Engineer: The target is the Class II aldolase/adducin N-terminal domain-containing protein from Flavobacterium.

Target sequence: MYNLHYHIYQLPQPDIHKKGWYSFCLFNDTSGKSALLLLDASSVEIPKGLNEGIVFSVQEDQLPNQVKESLKKYPLFYQNGHGPFVLGAAQQSDVKKLFEKIGSQINTSYIYKDYLLANFALQLIHFGIKHFVLANAL

Starting minibinder: SDEKIEYYMEALQEVLEKEEEAEEQGGSKEERKKLFKTIDYLYGKIFGENEDEDFEIDEDFNLIEV

Here is the predicted structure of the unmutated complex.
């Protein structure tokens, strides 16, 4: 039920993002399109208008240091002026599947649950780099 | 490289799901130990905890020396 290293929230909620945590928000924008928002561990600030959606949060010490150093190089985080990223139909399907898998694992008693949740967090990060950073470089 | 990390992330998800099913269905201790070894290898490659030599992974998720 409660996981000290990982949380998932349905919006709206108070305190959806905490300093020391990375957050990944899947929500619908004002036009009804799905969007992905990444929140950096350095600030509690969130954008206005997050009324419906799902937030997955990961304590920053669950990510490898080399990943965290890499993340500083990519324009992914709201607090650095990036996103939200509007998703195409295929991207929306992929991200929704990841969030469904995260949600199905948060309440399990599986002995390697934390490994699986850490791996899902990395998949979301890699998705963002691949589709919103590297795709624009070509 | 990003392609190698993507491979490791997908492989780790698959082996974890296989091990979870084996735990639920009472798989043998010997078979589960092989899966645990592969899980630890993949986790270490992704998260940098174990920088062991490279292995290949067969279709049953066993580690094979290269």
């Amino acid at each position: 039920m409660y996981n000290l290293h990982y949380h998932i929230y349905q919006l709206p909620q108070p305190d959806i993002h905490k300093k020391g945590w990375y957050s990944f928000c899947l929500f619908n924008d004002t036009s009804g399109k799905s969007a992905l928002l990444l929140l950096d561990a350095s600030s509690v600030e969130i954008p206005k208008g997050l009324n419906e959606g799902i937030v997955f949060s990961v304590q920053e010490d669950q990510l490898p240091n080399q990943v965290k150093e890499s993340l500083k190089k990519y324009p992914l985080f709201y607090q650095n002026g990036h996103g939200p990223f509007v998703l195409g139909a295929a991207q929306q399907s992929d991200v929704k599947k990841l969030f469904e898998k995260i949600g199905s694992q948060i309440n399990t008693s599986y002995i390697y649950k934390d490994y699986l949740l850490a791996n899902f967090a990395l998949q979301l990060i890699h998705f963002g780099i691949k589709h919103f950073v590297l795709a624009n470089a070509l | 490289s990003d392609e190698k990390i993507e491979y490791y992330m997908e492989a780790l998800q698959e082996v974890l799901e296989k091990e979870e099913e084996a735990e639920e269905q009472g798989g043998s201790k010997e078979e589960r130990k092989k899966l645990f070894k592969t899980i630890d290898y993949l986790y270490g490659k992704i998260f940098g905890e174990n920088e062991d030599e490279d292995f290949e992974i067969d279709e049953d998720f066993n580690l094979i020396e290269v």

Every structure and effect here comes from a model's prediction of the interface, not from measurement.

What does E20->Q do in the binder's first helix?

Analyst: It gives a better predicted binder and becomes the current lead. Both side chains hydrogen-bond to target Q105 and lie against target Y110. Glutamine keeps the reach of glutamate without the charge, so a neutral amide may suit this spot better.

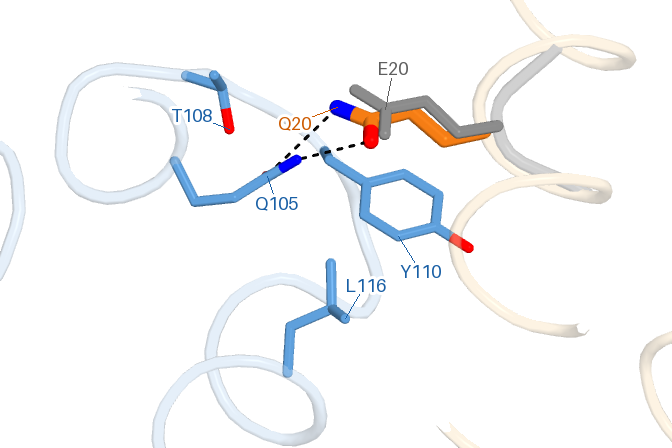
E20->Q near target Q105, T108, Y110 and L116, with the old side chain gray, the new one orange and target residues blue. The close-ups each come from a single predicted structure, whose polar contacts are dashed; the text follows the consensus of the predictions, so the two can differ.

Engineer: What about L12->I/E17->D, in the same helix?

Analyst: That mutant is a far poorer predicted binder, so both swaps are dropped. In the lead, binder L12 rests against target N119, while binder E17 only grazes target K101. The mutant cannot be placed reliably on the target. Isoleucine and aspartate both favor helices less than the residues they replace, which may matter, but their effects can't be separated.

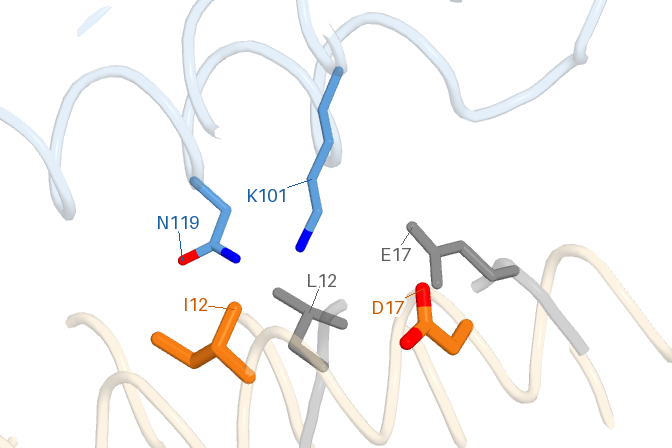
L12->I/E17->D with target K101 and N119.

Engineer: And Y43->W, in the second helix?

Analyst: The result is a better predicted binder, and W43 joins Q20 in the current lead. Tyrosine contacts target Y115; tryptophan keeps that and adds target Y2 and A118, probably because its larger ring covers more surface. Elsewhere, binder E19 and E23 settle against target Y110, while binder F47 leaves target A118.

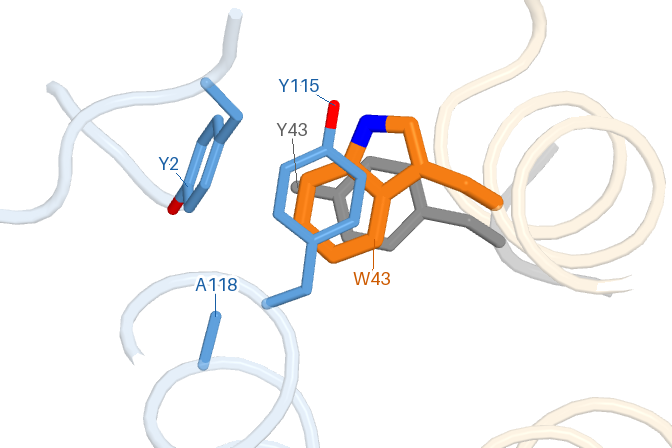
Y43->W beside target Y2, Y115 and A118.

Engineer: How does Q20->N fare?

Analyst: It is a much poorer predicted binder, and the lead keeps Q20. Asparagine still touches target Y110 but loses the hydrogen bond to target Q105, and binder F47 loses target L122. With one methylene fewer, the same amide apparently falls short of its partner.

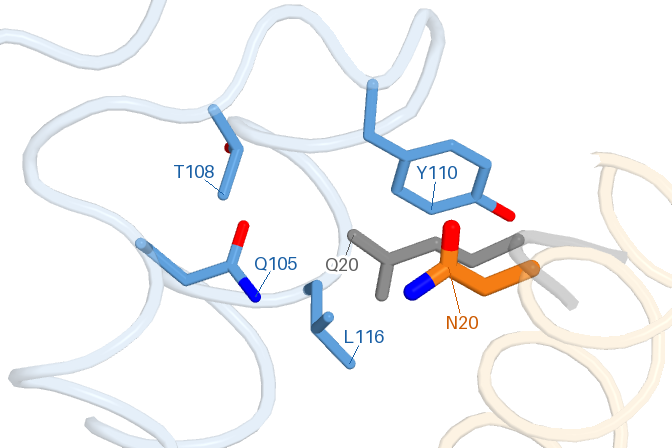
Q20->N with target Q105, T108, Y110 and L116.

Engineer: What happens with L12->N?

Analyst: This swap makes a far poorer predicted binder and is set aside. Leucine sits against target N119, but the asparagine mutant has no dependable modelled arrangement to compare. Replacing a helix-friendly hydrocarbon with a polar amide could cost both packing and helix stability.

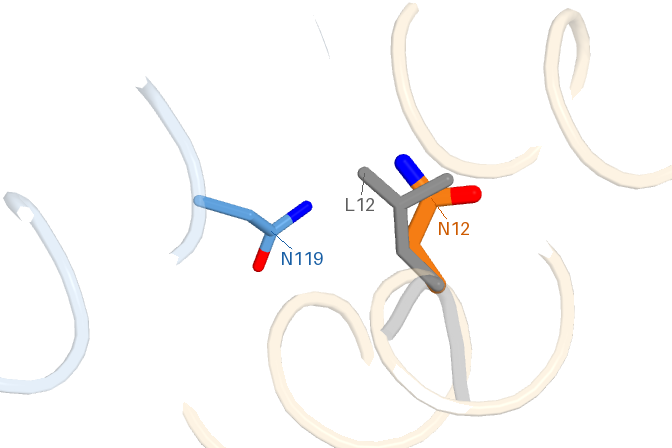
L12->N next to target N119.

Engineer: And lysine at binder position 20, Q20->K?

Analyst: A much poorer predicted binder, so the lead is unchanged. Lysine keeps the contact with target Y110 but lacks glutamine's hydrogen bond to target Q105. It is long enough, which suggests that the group at the tip matters as well as the reach.

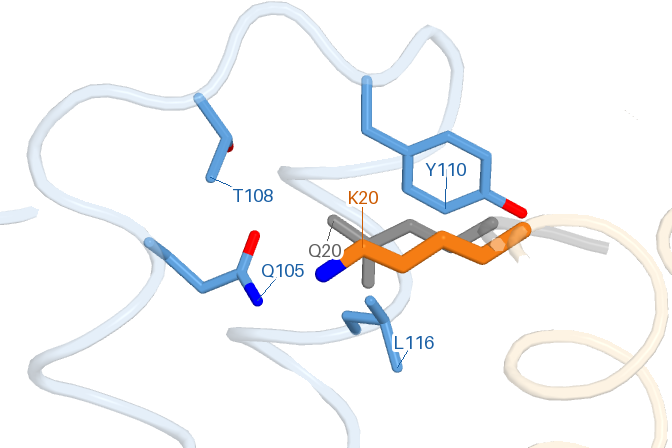
Q20->K among target Q105, T108, Y110 and L116.

Engineer: What does Q20->S give?

Analyst: It too is a far poorer predicted binder, and glutamine stays. The mutant's placement is too uncertain to read contacts from. Serine is probably too short to bond with target Q105 while lying against target Y110, as glutamine does.

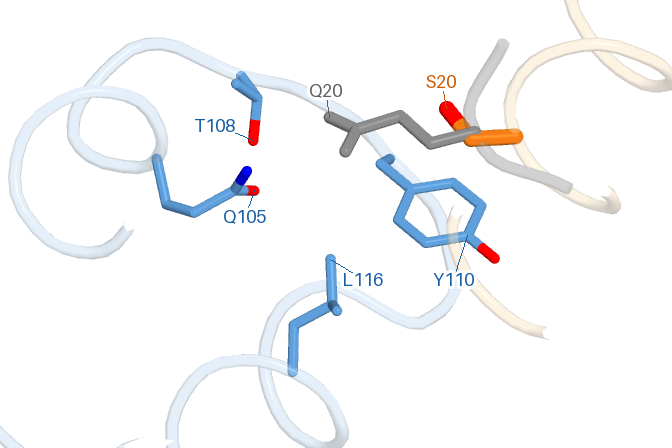
Q20->S alongside target Q105, T108, Y110 and L116.

Engineer: How about E6->D, near the start of the first helix?

Analyst: The mutant is a poorer predicted binder, so E6 remains. Glutamate leans on target H126 and forms a salt bridge with target K130. Aspartate keeps only the histidine contact, presumably because its charge no longer reaches the lysine. Binder L16 also gains packing against target Y110, and binder F47 loses target L122.

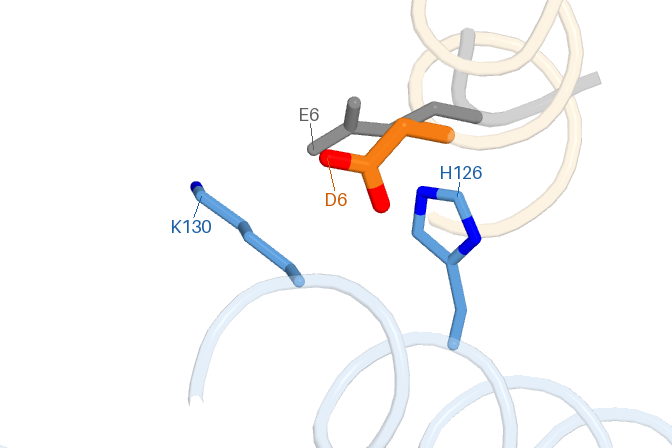
E6->D with target H126 and K130.

Engineer: What comes of Q20->S/F47->Y, one swap in each helix?

Analyst: Together they make a much poorer predicted binder, and neither is kept. Serine touches target Y110 and makes a backbone hydrogen bond with it, but the bond to target Q105 is gone. Binder F47 contacts target Y2, P64 and L122, whereas tyrosine meets target L63 and P64 and hydrogen-bonds to the backbone of target Q62.

Among other shifts, binder Q13 gains a hydrogen bond to target N119 and binder E6 loses its salt bridge. Serine alone already causes a large drop, so this says little about the tyrosine.

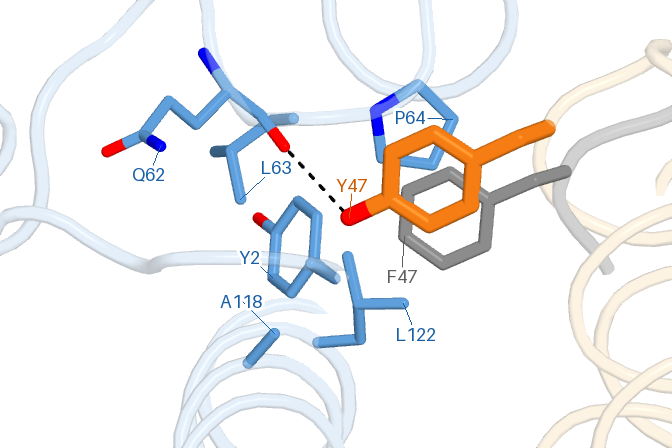
F47->Y with target Y2, Q62, L63, P64, A118 and L122.

Engineer: And M9->Q/E19->D, both in the first helix?

Analyst: This pair yields a better predicted binder, now the current lead. Like methionine, binder Q9 makes a backbone hydrogen bond to target N119 and touches target L122 and Q123, though it gives up target H126. Binder D19 keeps glutamate's hydrogen bond and packing with target Y110.

Nearby, binder L16 trades packing against target Y112 for target Y110, and binder E23 now touches target I111 and bonds to its backbone. The shorter acid may let the helix fit this target loop more closely, but neither swap can be credited alone.

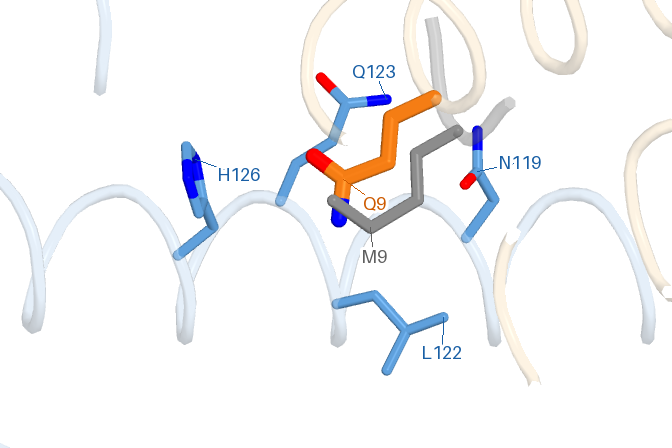
M9->Q near target N119, L122, Q123 and H126.

Engineer: What does reversing a charge with D19->K do?

Analyst: It produces a far poorer predicted binder, so D19 stays. Lysine loses aspartate's hydrogen bond and contact with target Y110 and lies against target Y112 instead. The binder shifts, its L16 losing packing with target Y110 and its E23 letting go of target I111. That suggests aspartate helps hold the helix in register with the loop.

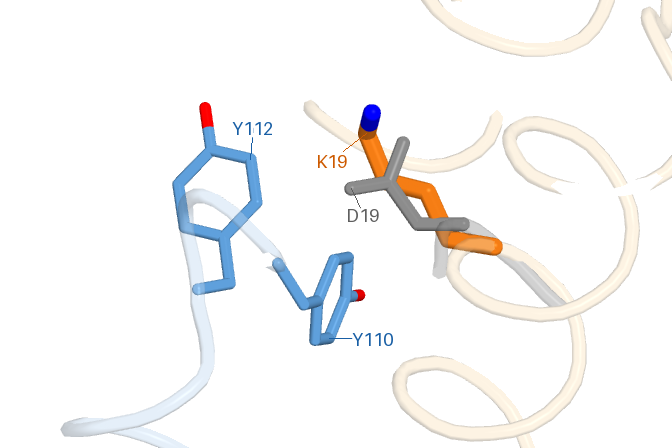
D19->K beside target Y110 and Y112.

Engineer: And L12->K?

Analyst: That is a much poorer predicted binder and isn't carried forward. No trustworthy complex emerges, so the fate of leucine's contact with target N119 is unknown. Alongside the asparagine and isoleucine mutants, it hints that both leucine's shape and its nonpolar character count, although isoleucine comes with a second swap.

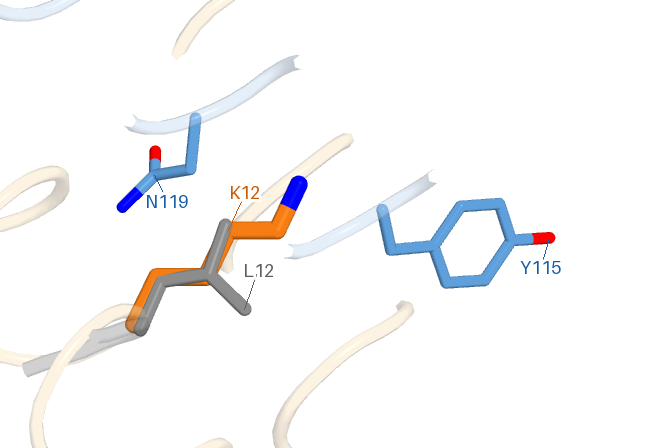
L12->K with target Y115 and N119.

Engineer: How does D19->Q compare with the lead?

Analyst: It is a poorer predicted binder, and the lead stands. Glutamine preserves both the hydrogen bond and the packing with target Y110, so the difference seems to lie with its neighbors. Binder E23 loses target I111, binder L16 moves its packing from target Y110 to Y112, and binder I39 also picks up target Y112. The bond at position 19 is apparently only part of the fit.

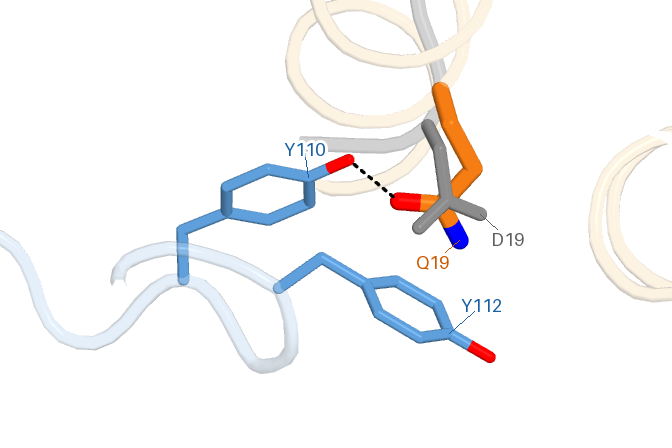
D19->Q near target Y110 and Y112.

Engineer: What about I46->K, in the second helix?

Analyst: It is about equally good as a predicted binder, so the lead retains I46. Isoleucine only brushes target N119 and L122, while lysine lies against both and hydrogen-bonds to the asparagine. Binder D2, I5 and E6 also gain interactions with target H126. The contacts don't explain why these additions bring no benefit.

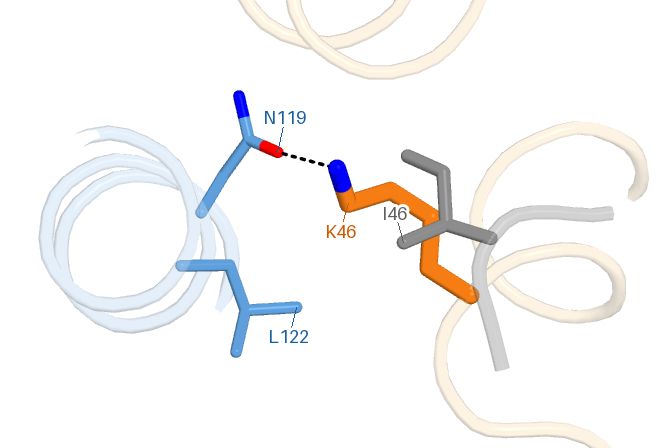
I46->K with target N119 and L122.

Engineer: And a nonpolar residue at binder position 19, D19->L?

Analyst: Leucine makes a far poorer predicted binder and is discarded. It touches target Y110 and Y112, but its side chain cannot replace aspartate's hydrogen bond. Again binder L16 loses packing with target Y110, and binder E23 loses target I111. Leucine and lysine both lack the bond and cost more than glutamine, which suggests the bond itself contributes.

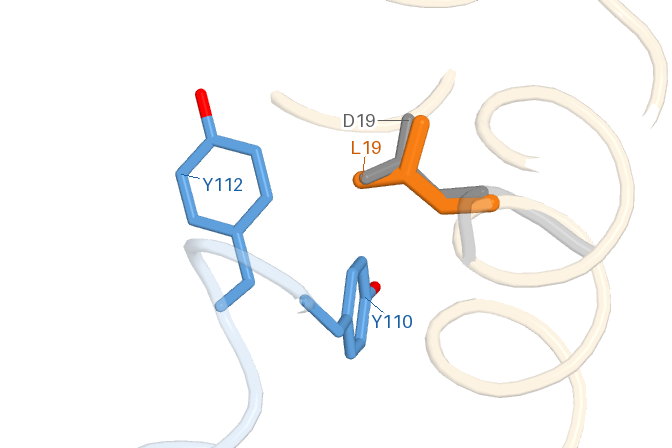
D19->L alongside target Y110 and Y112.

Engineer: What is the effect of L16->W/I39->M?

Analyst: The mutant is a much poorer predicted binder, and both swaps are left behind. In the lead, binder L16 in the first helix nestles among target Y110, Y115 and L116, with a backbone hydrogen bond to that Y110. Binder I39 meets target Y115 from the second helix. The mutant's position is unresolved; tryptophan may be too bulky for leucine's niche, but methionine could contribute too.

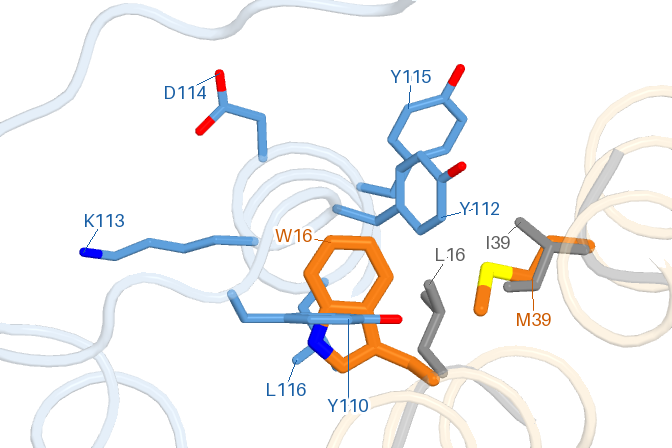
L16->W/I39->M laid onto the earlier design's pose, with target Y110, Y112, K113, D114, Y115 and L116.

Engineer: How does R32->S, in the second helix, turn out?

Analyst: As a predicted binder it is essentially level with the lead, which keeps R32. Arginine skims target Y110, I111 and Y112, whereas serine makes a backbone hydrogen bond to target Y112. Binder L16, K33 and F36 gain contacts with target Y112, I111 and M1 respectively, but binder E23 loses its hold on target I111. The gains and losses may cancel.

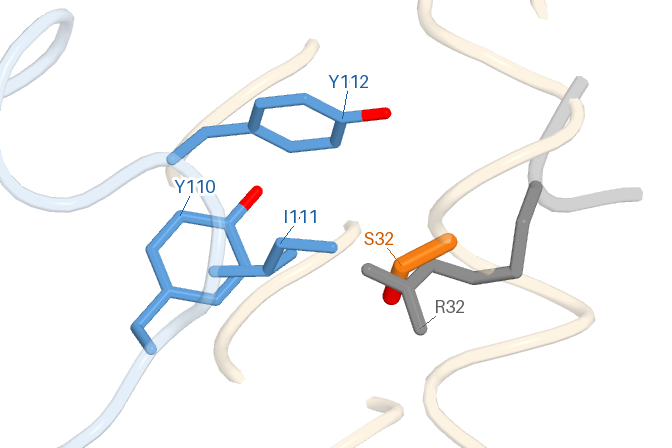
R32->S near target Y110, I111 and Y112.

Engineer: And Q9->A/W43->R, across the two helices?

Analyst: This is a better predicted binder, and it takes over as the current lead. Alanine keeps the backbone hydrogen bond to target N119 but sheds glutamine's contacts with target L122 and Q123. Arginine keeps target Y115 but not tryptophan's contacts with target Y2 and A118. Binder E23 and F47 also lose some packing.

The gains lie near the binder's N-terminus, where its D2 hydrogen-bonds to target S70 and its I5 meets target Q66 and V67. A small, helix-favoring alanine might let that end settle closer, but the two swaps aren't separated.

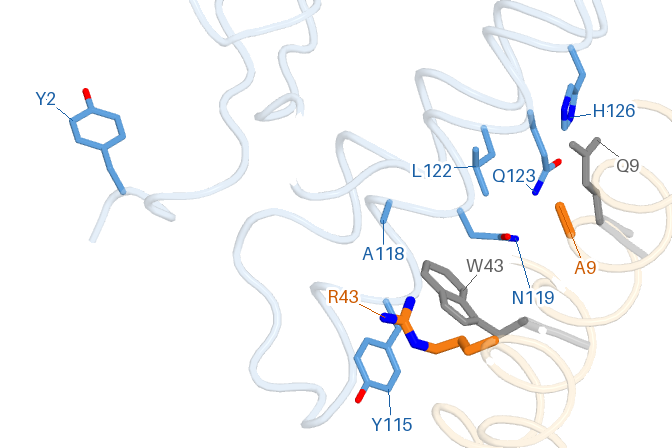
Q9->A/W43->R with target Y2, Y115, A118, N119, L122, Q123 and H126.

Engineer: What does L16->V/Q20->M do?

Analyst: It gives a far poorer predicted binder, leaving the lead as it is. Valine still touches target Y110 and L116, but loses target Y115 and the backbone hydrogen bond to target Y110. Methionine reaches target Q105 and Y110 without glutamine's hydrogen bond. Binder E23 also loses its bond to target I111, and binder I5 leaves target V67. Either swap could be responsible, though the missing bond to target Q105 echoes the asparagine and lysine mutants at position 20.

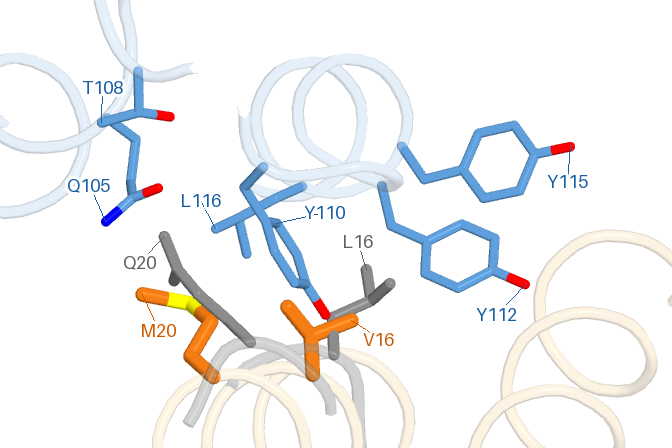
L16->V/Q20->M among target Q105, T108, Y110, Y112, Y115 and L116.

Engineer: Which design is best overall?

Analyst: The current lead, which differs from the start by M9->A/E19->D/E20->Q/Y43->R. It is a far better predicted binder than the starting design, and its interface is modelled with confidence.

Final sequence: SDEKIEYYAEALQEVLEKDQEAEEQGGSKEERKKLFKTIDYLRGKIFGENEDEDFEIDEDFNLIEV

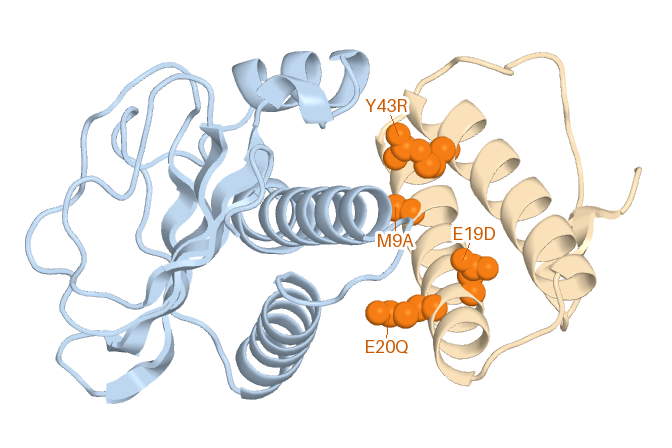
The whole final complex, with the target pale blue, the binder pale orange and side chains that differ from the start as orange spheres.

Engineer: So what does this target want from a binder?

Analyst: The predictions favor a first helix fitted closely to the loop around target Y110. That means glutamine at binder position 20, long enough to bond with target Q105, and aspartate at 19, bonding to target Y110 while binder E23 reaches the backbone of target I111. They also favor leucine at binder position 12, against target N119, and at 16, although the evidence there comes only from paired swaps. At position 6, glutamate is preferred to aspartate.

In the second helix, binder F36 covers target Y112, binder I39 and R43 meet target Y115, and binder F47 sits by target P64. Binder positions 9 and 43 accept varied side chains, with alanine and arginine together the best combination seen.

The predictions disfavor short or positive side chains at binder position 20, lysine, leucine and to a lesser degree glutamine at 19, and polar replacements at 12. Added contacts at 32 or 46 leave predicted binding about the same, so preserving the hydrogen bonds to target Q105 and Y110 appears more valuable than simply touching more of the target.